Mutating a minibinder against a putative HTH-type transcriptional regulator

The target, a putative HTH-type transcriptional regulator from Lactobacillales (possibly one domain of it): MEILINTKEKIVNLGLELIQTRGINGFSFADIAKVIDIKKASIHYYFPSKTDLIEAVLEKYSTNFFEALEQSTASTLKAKLEYYTSLYRMNLMEGRICLCSDLAMDTYNLNDSINNKVGDFFQKNISWLEKQFTEYKSSQKASEFFAGIQGAQLISRNQKRIDYFDEVITKSIDDLLLSVEK

The starting 63-residue minibinder: MDFKNNGLIKTFYDRFENFVYLRKDKDLDDVAEEYKELVKEAGFKEIADYIDEFADYIREERQ

Backbone model:
């Protein structure tokens, strides 16, 4: 097996998890240094500030999300939406929610560049859903379906109830499928 | 296998590596079995087949 993983990438990967589990104000570079057994100065070499780390984390998260979405082999609307929502469900298996959802709750603690990239992530999600709904002539609005996913993951993390997420998503997909081509 | 050519598999490797780093006091094989169950529950059964390979890669890095 040939996976090349460098120190900078390890810092970004751990940064993602710490943001998702502790929030942007819940960890320090010292915490990262301790976990991966490096000097704090080594982290500052790659990321002069926590803001620089958050930007790198966000870029990687967004890239990985849409690459994962591209890898779907689903051919039906139902299967496409089940795969799509599974990418959000993936965070819940580790007690997390979408990075961009967490960052959106910290708008006032983040700079305009980060907040704009979070907005771009949300818009890309809505645009992808809109393309599916238009292709299958669904009358449901993509923004409402997406807002439902956001609410379901938030409540599910707080209550430690993945089955709640599944209940909401199953209902939302069923309702959407009933709206197709009347 | 070359994880860098499959973004989804690489994403799960990165998540697994963090899962391991945060559980340094546990036996790596026990951690891998726990993660397999999490991945299956999330609906990614095909990824579960790679978890032992991920563990082997981490084991090699530790010497």
């Amino acid at each position: 097996m040939e996976i090349l993983i460098n120190t900078k990438e390890k810092i970004v990967n751990l940064g993602l998890e710490l943001i998702q589990t502790r929030g942007i104000n819940g960890f320090s570079f010292a915490d990262i240094a301790k976990v991966i057994d490096i000097k704090k100065a080594s982290i500052h070499y790659y990321f002069p500030s926590k803001t620089d780390l958050i930007e790198a984390v966000l870029e990687k998260y967004s890239t990985n999300f849409f690459e994962a979405l591209e890898q779907s082999t689903a051919s039906t609307l139902k299967a496409k939406l089940e795969y799509y929502t599974s990418l959000y469900r993936m965070n819940l298996m580790e007690g997390r929610i979408c990075l961009c959802s967490d960052l959106a709750m910290d708008t006032y603690n983040l700079n305009d560049s980060i907040n704009n990239k979070v907005g771009d992530f949300f818009q890309k999600n809505i645009s992808w859903l809109e393309k599916q709904f238009t292709e299958y002539k669904s009358s449901q609005k993509a923004s409402e379906f997406f807002a439902g996913i956001q609410g379901a993951q938030l409540i599910s993390r707080n209550q430690k109830r993945i089955d709640y997420f599944d209940e909401v998503i199953t209902k939302s997909i069923d309702d959407l499928l009933l709206s197709v081509e009347k | 296998m070359d994880f860098k050519n499959n973004g989804l598999i690489k994403t799960f490797y990165d998540r697994f590596e963090n899962f391991v780093y945060l559980r340094k006091d546990k036996d790596l094989d026990d951690v891998a079995e726990e993660y397999k169950e999490l991945v299956k529950e999330a609906g990614f059964k095909e990824i579960a087949d790679y978890i032992d390979e991920f563990a082997d890669y981490i084991r090699e890095e530790r010497q």

The target site is mostly helical. It mixes charged side chains, including Lys10, Glu17, Lys60 and Glu94, with hydrophobic ones such as Leu14, Met90 and Met93, plus Ile3 and Ile5 on a loop. The starting binder has no reliable placement on it. All structures and outcomes here are computed, not measured. Each variant is built from, and compared with, the best design so far, which I call the baseline.

With Asn6→Phe in place in the binder's opening loop, predicted binding stays level. Neither version docks convincingly, so there are no contacts to interpret, and Asn6 stays.

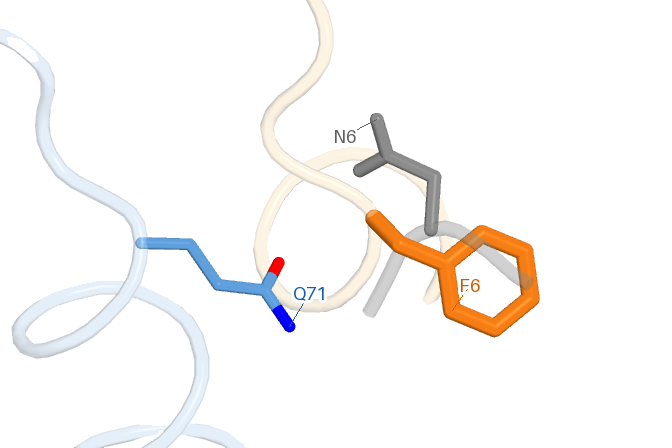
Asn6→Phe with target Gln71, showing the old side chain in gray, the new one in orange and the target in blue. The close-ups each come from a single predicted structure, whose polar contacts are dashed; the text goes by what most predictions agree on, which may be fewer bonds.

If Gly7→Ser is made in helix 1, binding is likely to be better. The binder now takes a defined position, with Ser7 hydrogen bonding to target Glu67 and, through its backbone, to target Gln71. Replacing flexible glycine may also steady the helix. This becomes the baseline.

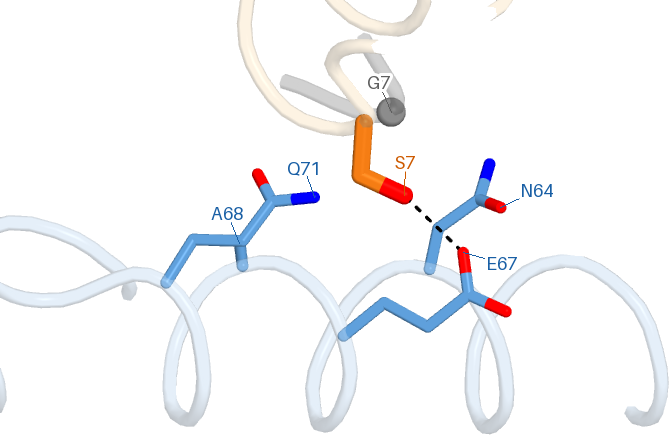
Gly7→Ser with target Asn64, Glu67, Ala68 and Gln71.

The Glu17→Asp variant, also in helix 1, is predicted to bind about as tightly as the baseline. Glutamate only grazes target Lys10 and Asn13, whereas the shorter aspartate rests against target Ile5. Elsewhere, binder Tyr57 reaches target Met1, but binder Arg15 loses its hydrogen bond to the target's Met90 backbone. These changes may cancel, and the mutation is not kept.

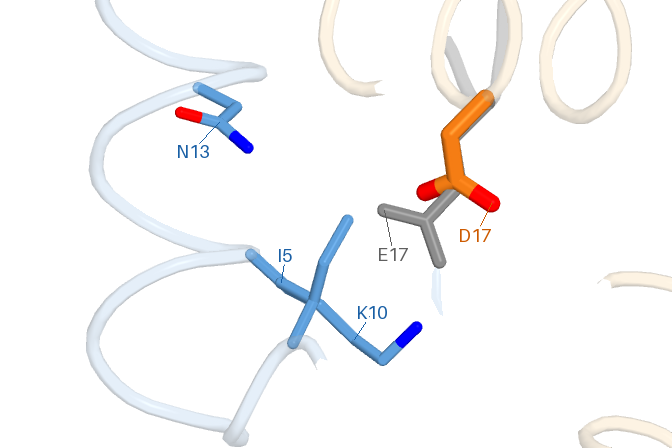
Glu17→Asp with target Ile5, Lys10 and Asn13.

Modelled engagement of the target drops sharply with Tyr21→Glu and Lys24→Leu together. In the baseline, Tyr21 on helix 1 lies against target Lys10 and Ile36 and hydrogen bonds to that lysine, while Lys24 in the following loop bonds to the target's Val35 backbone. The variant has no dependable placement and is discarded. Leucine cannot make that side-chain bond and glutamate offers less packing surface, but either mutation or both could be responsible.

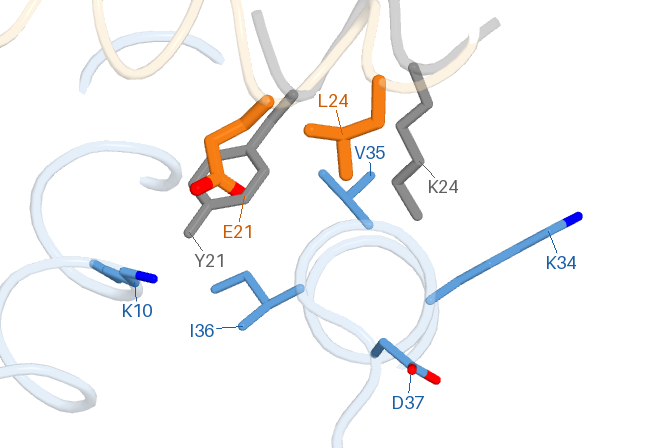
Tyr21→Glu and Lys24→Leu with target Lys10, Val35 and Ile36.

For Asp14→Gln in helix 1, predicted affinity goes down. Asp14 forms a salt bridge with target Lys60 and a hydrogen bond with target Asn13, and with glutamine the docking becomes uncertain. The negative charge seems worth having despite target Glu9 nearby, and Asp14 stays.

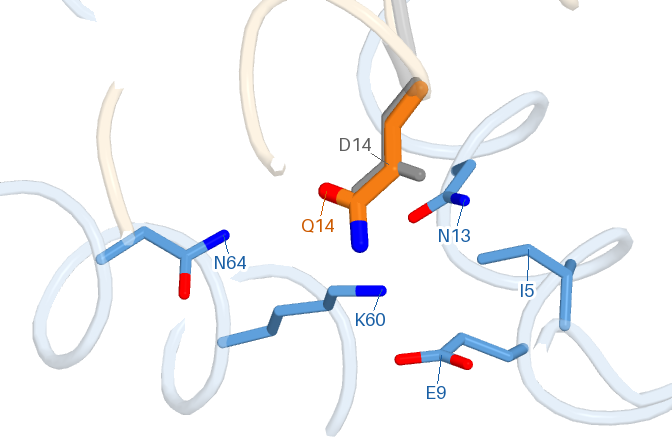
Asp14→Gln with target Glu9, Asn13 and Lys60.

The predicted outcome for Tyr21→Leu is a gain over the baseline. The local contacts don't explain it, since leucine gives up the tyrosine's interactions and only brushes target Val35. Binder Leu8 does gain contact with target Met90, so the smaller residue may let the helix settle differently. Leu21 is carried forward.

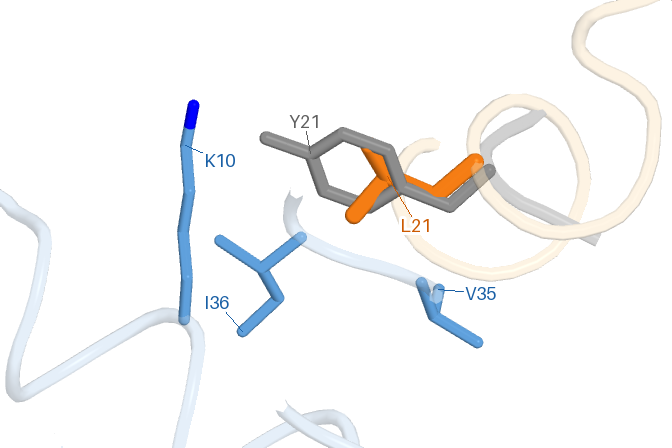
Tyr21→Leu with target Lys10, Val35 and Ile36.

With Glu17→Asp in place on this new baseline, predicted binding rises. The binder's Glu17 now has a salt bridge to target Lys10, and aspartate keeps it while adding contact with target Ile5. Binder Phe3, Tyr13 and Tyr57 also pick up target Ile3, Ile5 and Met1, respectively. Only position 21 differs from the earlier attempt, so this mutation's value appears to depend on its neighbour one helical turn away. Asp17 is kept.

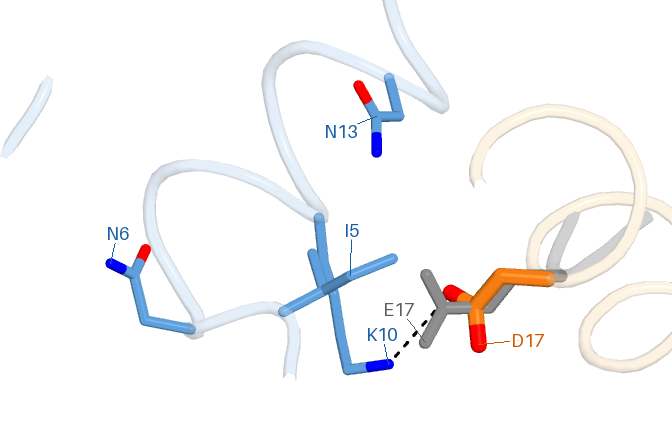
Glu17→Asp with target Ile5, Asn6, Lys10 and Asn13.

If Lys10→Arg and Asn18→Val are made together in helix 1, binding is expected to improve. The binder's Lys10 sits near the like-charged target Lys60, whereas arginine pairs with target Glu9. Valine gives up the asparagine's hydrogen bonds but fits against target Asn13, Leu14 and Glu17. Less repulsion and more hydrophobic packing are both plausible reasons, and this variant cannot separate them. Both mutations join the baseline.

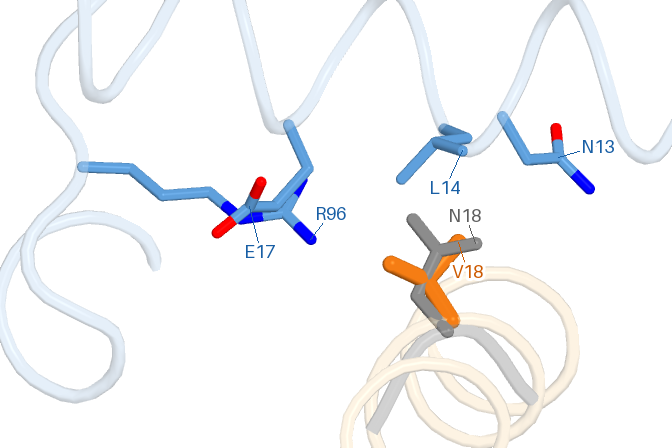
Asn18→Val with target Asn13, Leu14, Glu17 and Arg96.

The complex carrying Lys4→Arg and Leu8→Gln is modelled as about as tight as the baseline. In the opening loop, arginine trades a salt bridge with target Glu2 for a hydrogen bond to the target's Met1 backbone and contact with its Ile3, which binder Phe3 releases. Gln8 touches target Met90 as leucine does. Neither is adopted.

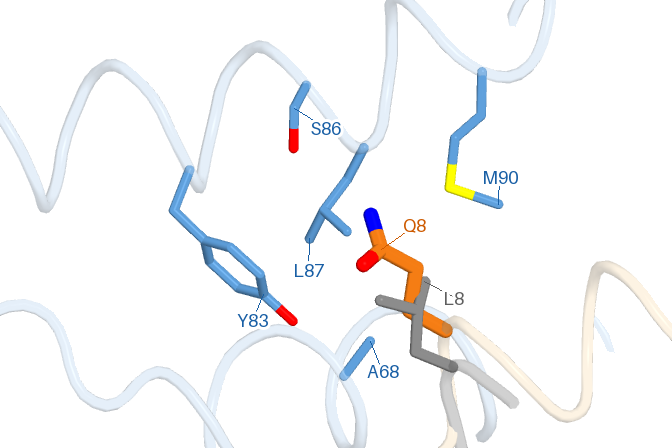
Leu8→Gln with target Tyr83, Leu87 and Met90.

Predicted engagement is essentially unchanged by Leu8→Ile. This helix 1 side chain switches from target Met90 to Tyr83 and Leu87, while binder Ser7 and Arg15 swap some polar partners. That looks like an even exchange, and Leu8 stays.

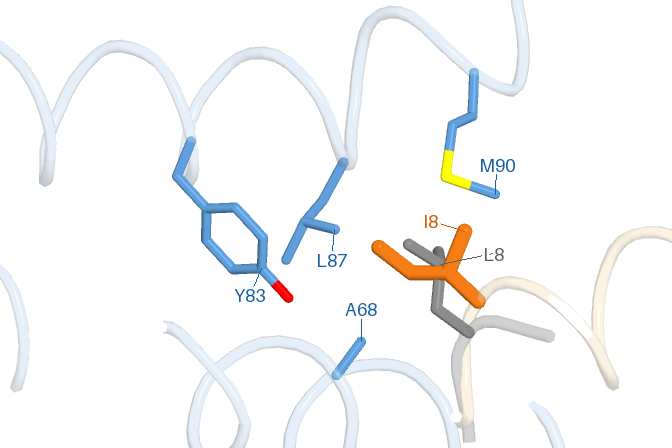
Leu8→Ile with target Ala68, Tyr83, Leu87 and Met90.

For Ser7→Phe, computed affinity is flat. The ring spreads over target Asn64, Glu67, Ala68 and Gln71, and the backbone bond to Gln71 survives. However, the serine's side-chain bond goes, as do the links from binder Arg15 and Tyr35 to target Glu94, perhaps offsetting the extra packing. Ser7 stays.

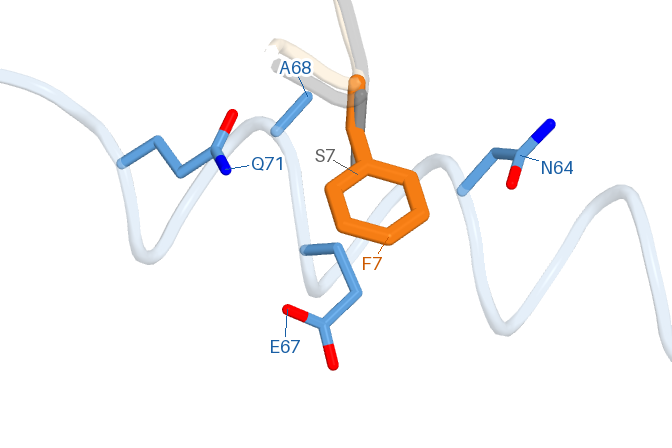
Ser7→Phe with target Asn64, Glu67, Ala68 and Gln71.

Against the baseline, the predicted outcome for Arg10→Glu is a wash. The salt bridge to target Glu9 disappears, and glutamate finds no lasting partner. Tolerance of a charge reversal suggests that this bridge contributes little. Arg10 remains.

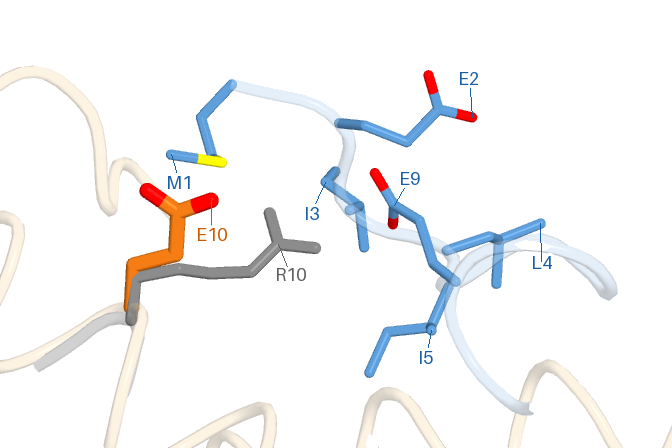
Arg10→Glu with target Ile3, Leu4, Ile5 and Glu9.

With Arg15→Lys in place in helix 1, predicted binding holds steady. Lysine still touches target Met90 but loses the hydrogen bond to target Asn91 and the salt bridge to target Glu94. It also escapes the positive charge of target Arg96, and binder Phe19 gains contact with Glu94, which may compensate. The baseline keeps Arg15.

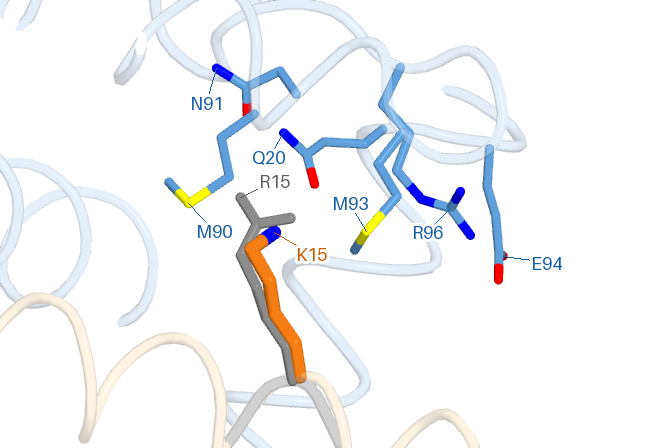
Arg15→Lys with target Met90, Asn91, Glu94 and Arg96.

If Asp14→Glu and Leu22→Lys are both made in helix 1, binding is predicted to be better. Glu14 preserves the salt bridge to target Lys60 and the contact with target Asn13. Position 22 leaves target Val35 and forms a salt bridge with target Glu17, while binder Leu21 comes to rest on target Lys10. The added charge pair is an appealing explanation, but neither mutation is tested alone. Both are kept.

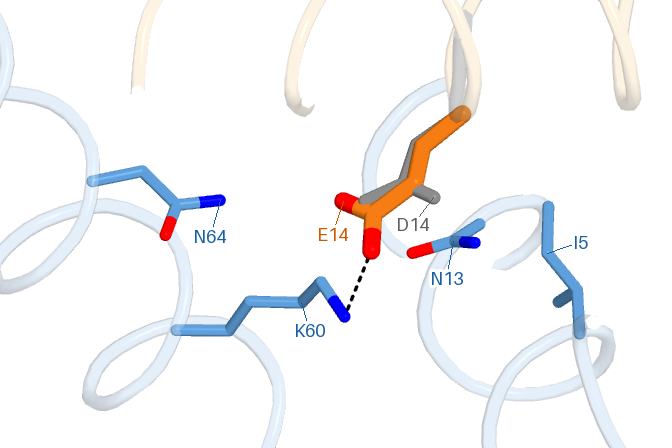
Asp14→Glu with target Ile5, Asn13, Lys60 and Asn64.

The variant combining Ser7→Ala and Leu38→Ile is expected to bind about as tightly as the baseline. Alanine retains the backbone bond to target Gln71 and touches target Glu67 and Ala68, suggesting that the serine hydroxyl is dispensable. On helix 2, Ile38 makes fuller contact with target Met93 while binder Val39 loses it. Neither mutation is adopted.

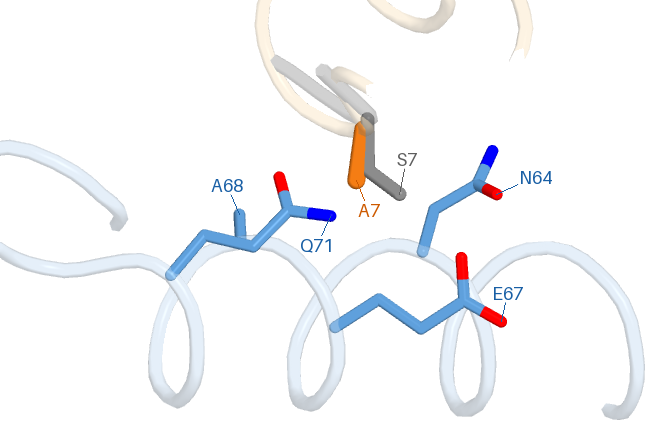
Ser7→Ala with target Asn64, Glu67, Ala68 and Gln71.

The best design overall carries Gly7→Ser, Lys10→Arg, Asp14→Glu, Glu17→Asp, Asn18→Val, Tyr21→Leu and Leu22→Lys. It has a confidently modelled interface and is predicted to bind far better than the start.

Its sequence: MDFKNNSLIRTFYERFDVFVLKRKDKDLDDVAEEYKELVKEAGFKEIADYIDEFADYIREERQ

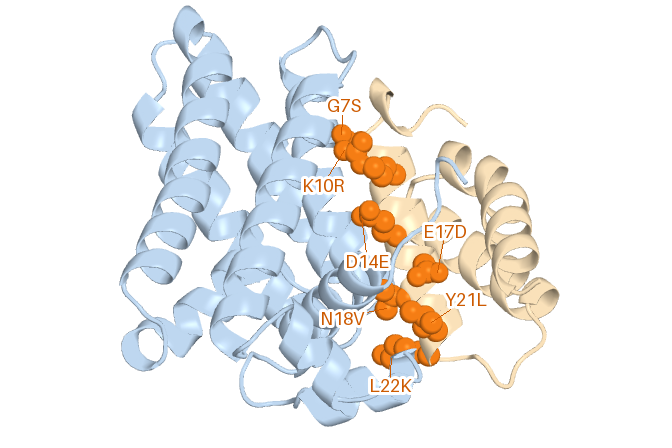
The whole final complex, with the target pale blue, the binder pale orange and side chains that differ from the start as orange spheres.

The predictions favor a binder whose first helix carries most of the interface and complements the target's charges. That means an acid at binder position 14 for target Lys60, aspartate at 17 for target Lys10 (alongside leucine at 21) and, less certainly, lysine at 22 for target Glu17. Hydrophobic contacts surround these pairs. Binder Phe3, Tyr13 and Tyr57 cover target Ile3, binder Val18 meets target Leu14, and binder Leu8, Phe12, Tyr35, Val39, Ala42 and Phe44 gather around target Met90 and Met93.

At binder position 7, the models prefer serine to glycine and also tolerate phenylalanine or alanine. Positions 8, 10 and 15 have some latitude too. The changes to avoid are neutralizing position 14 with glutamine and combining glutamate at 21 with leucine at 24.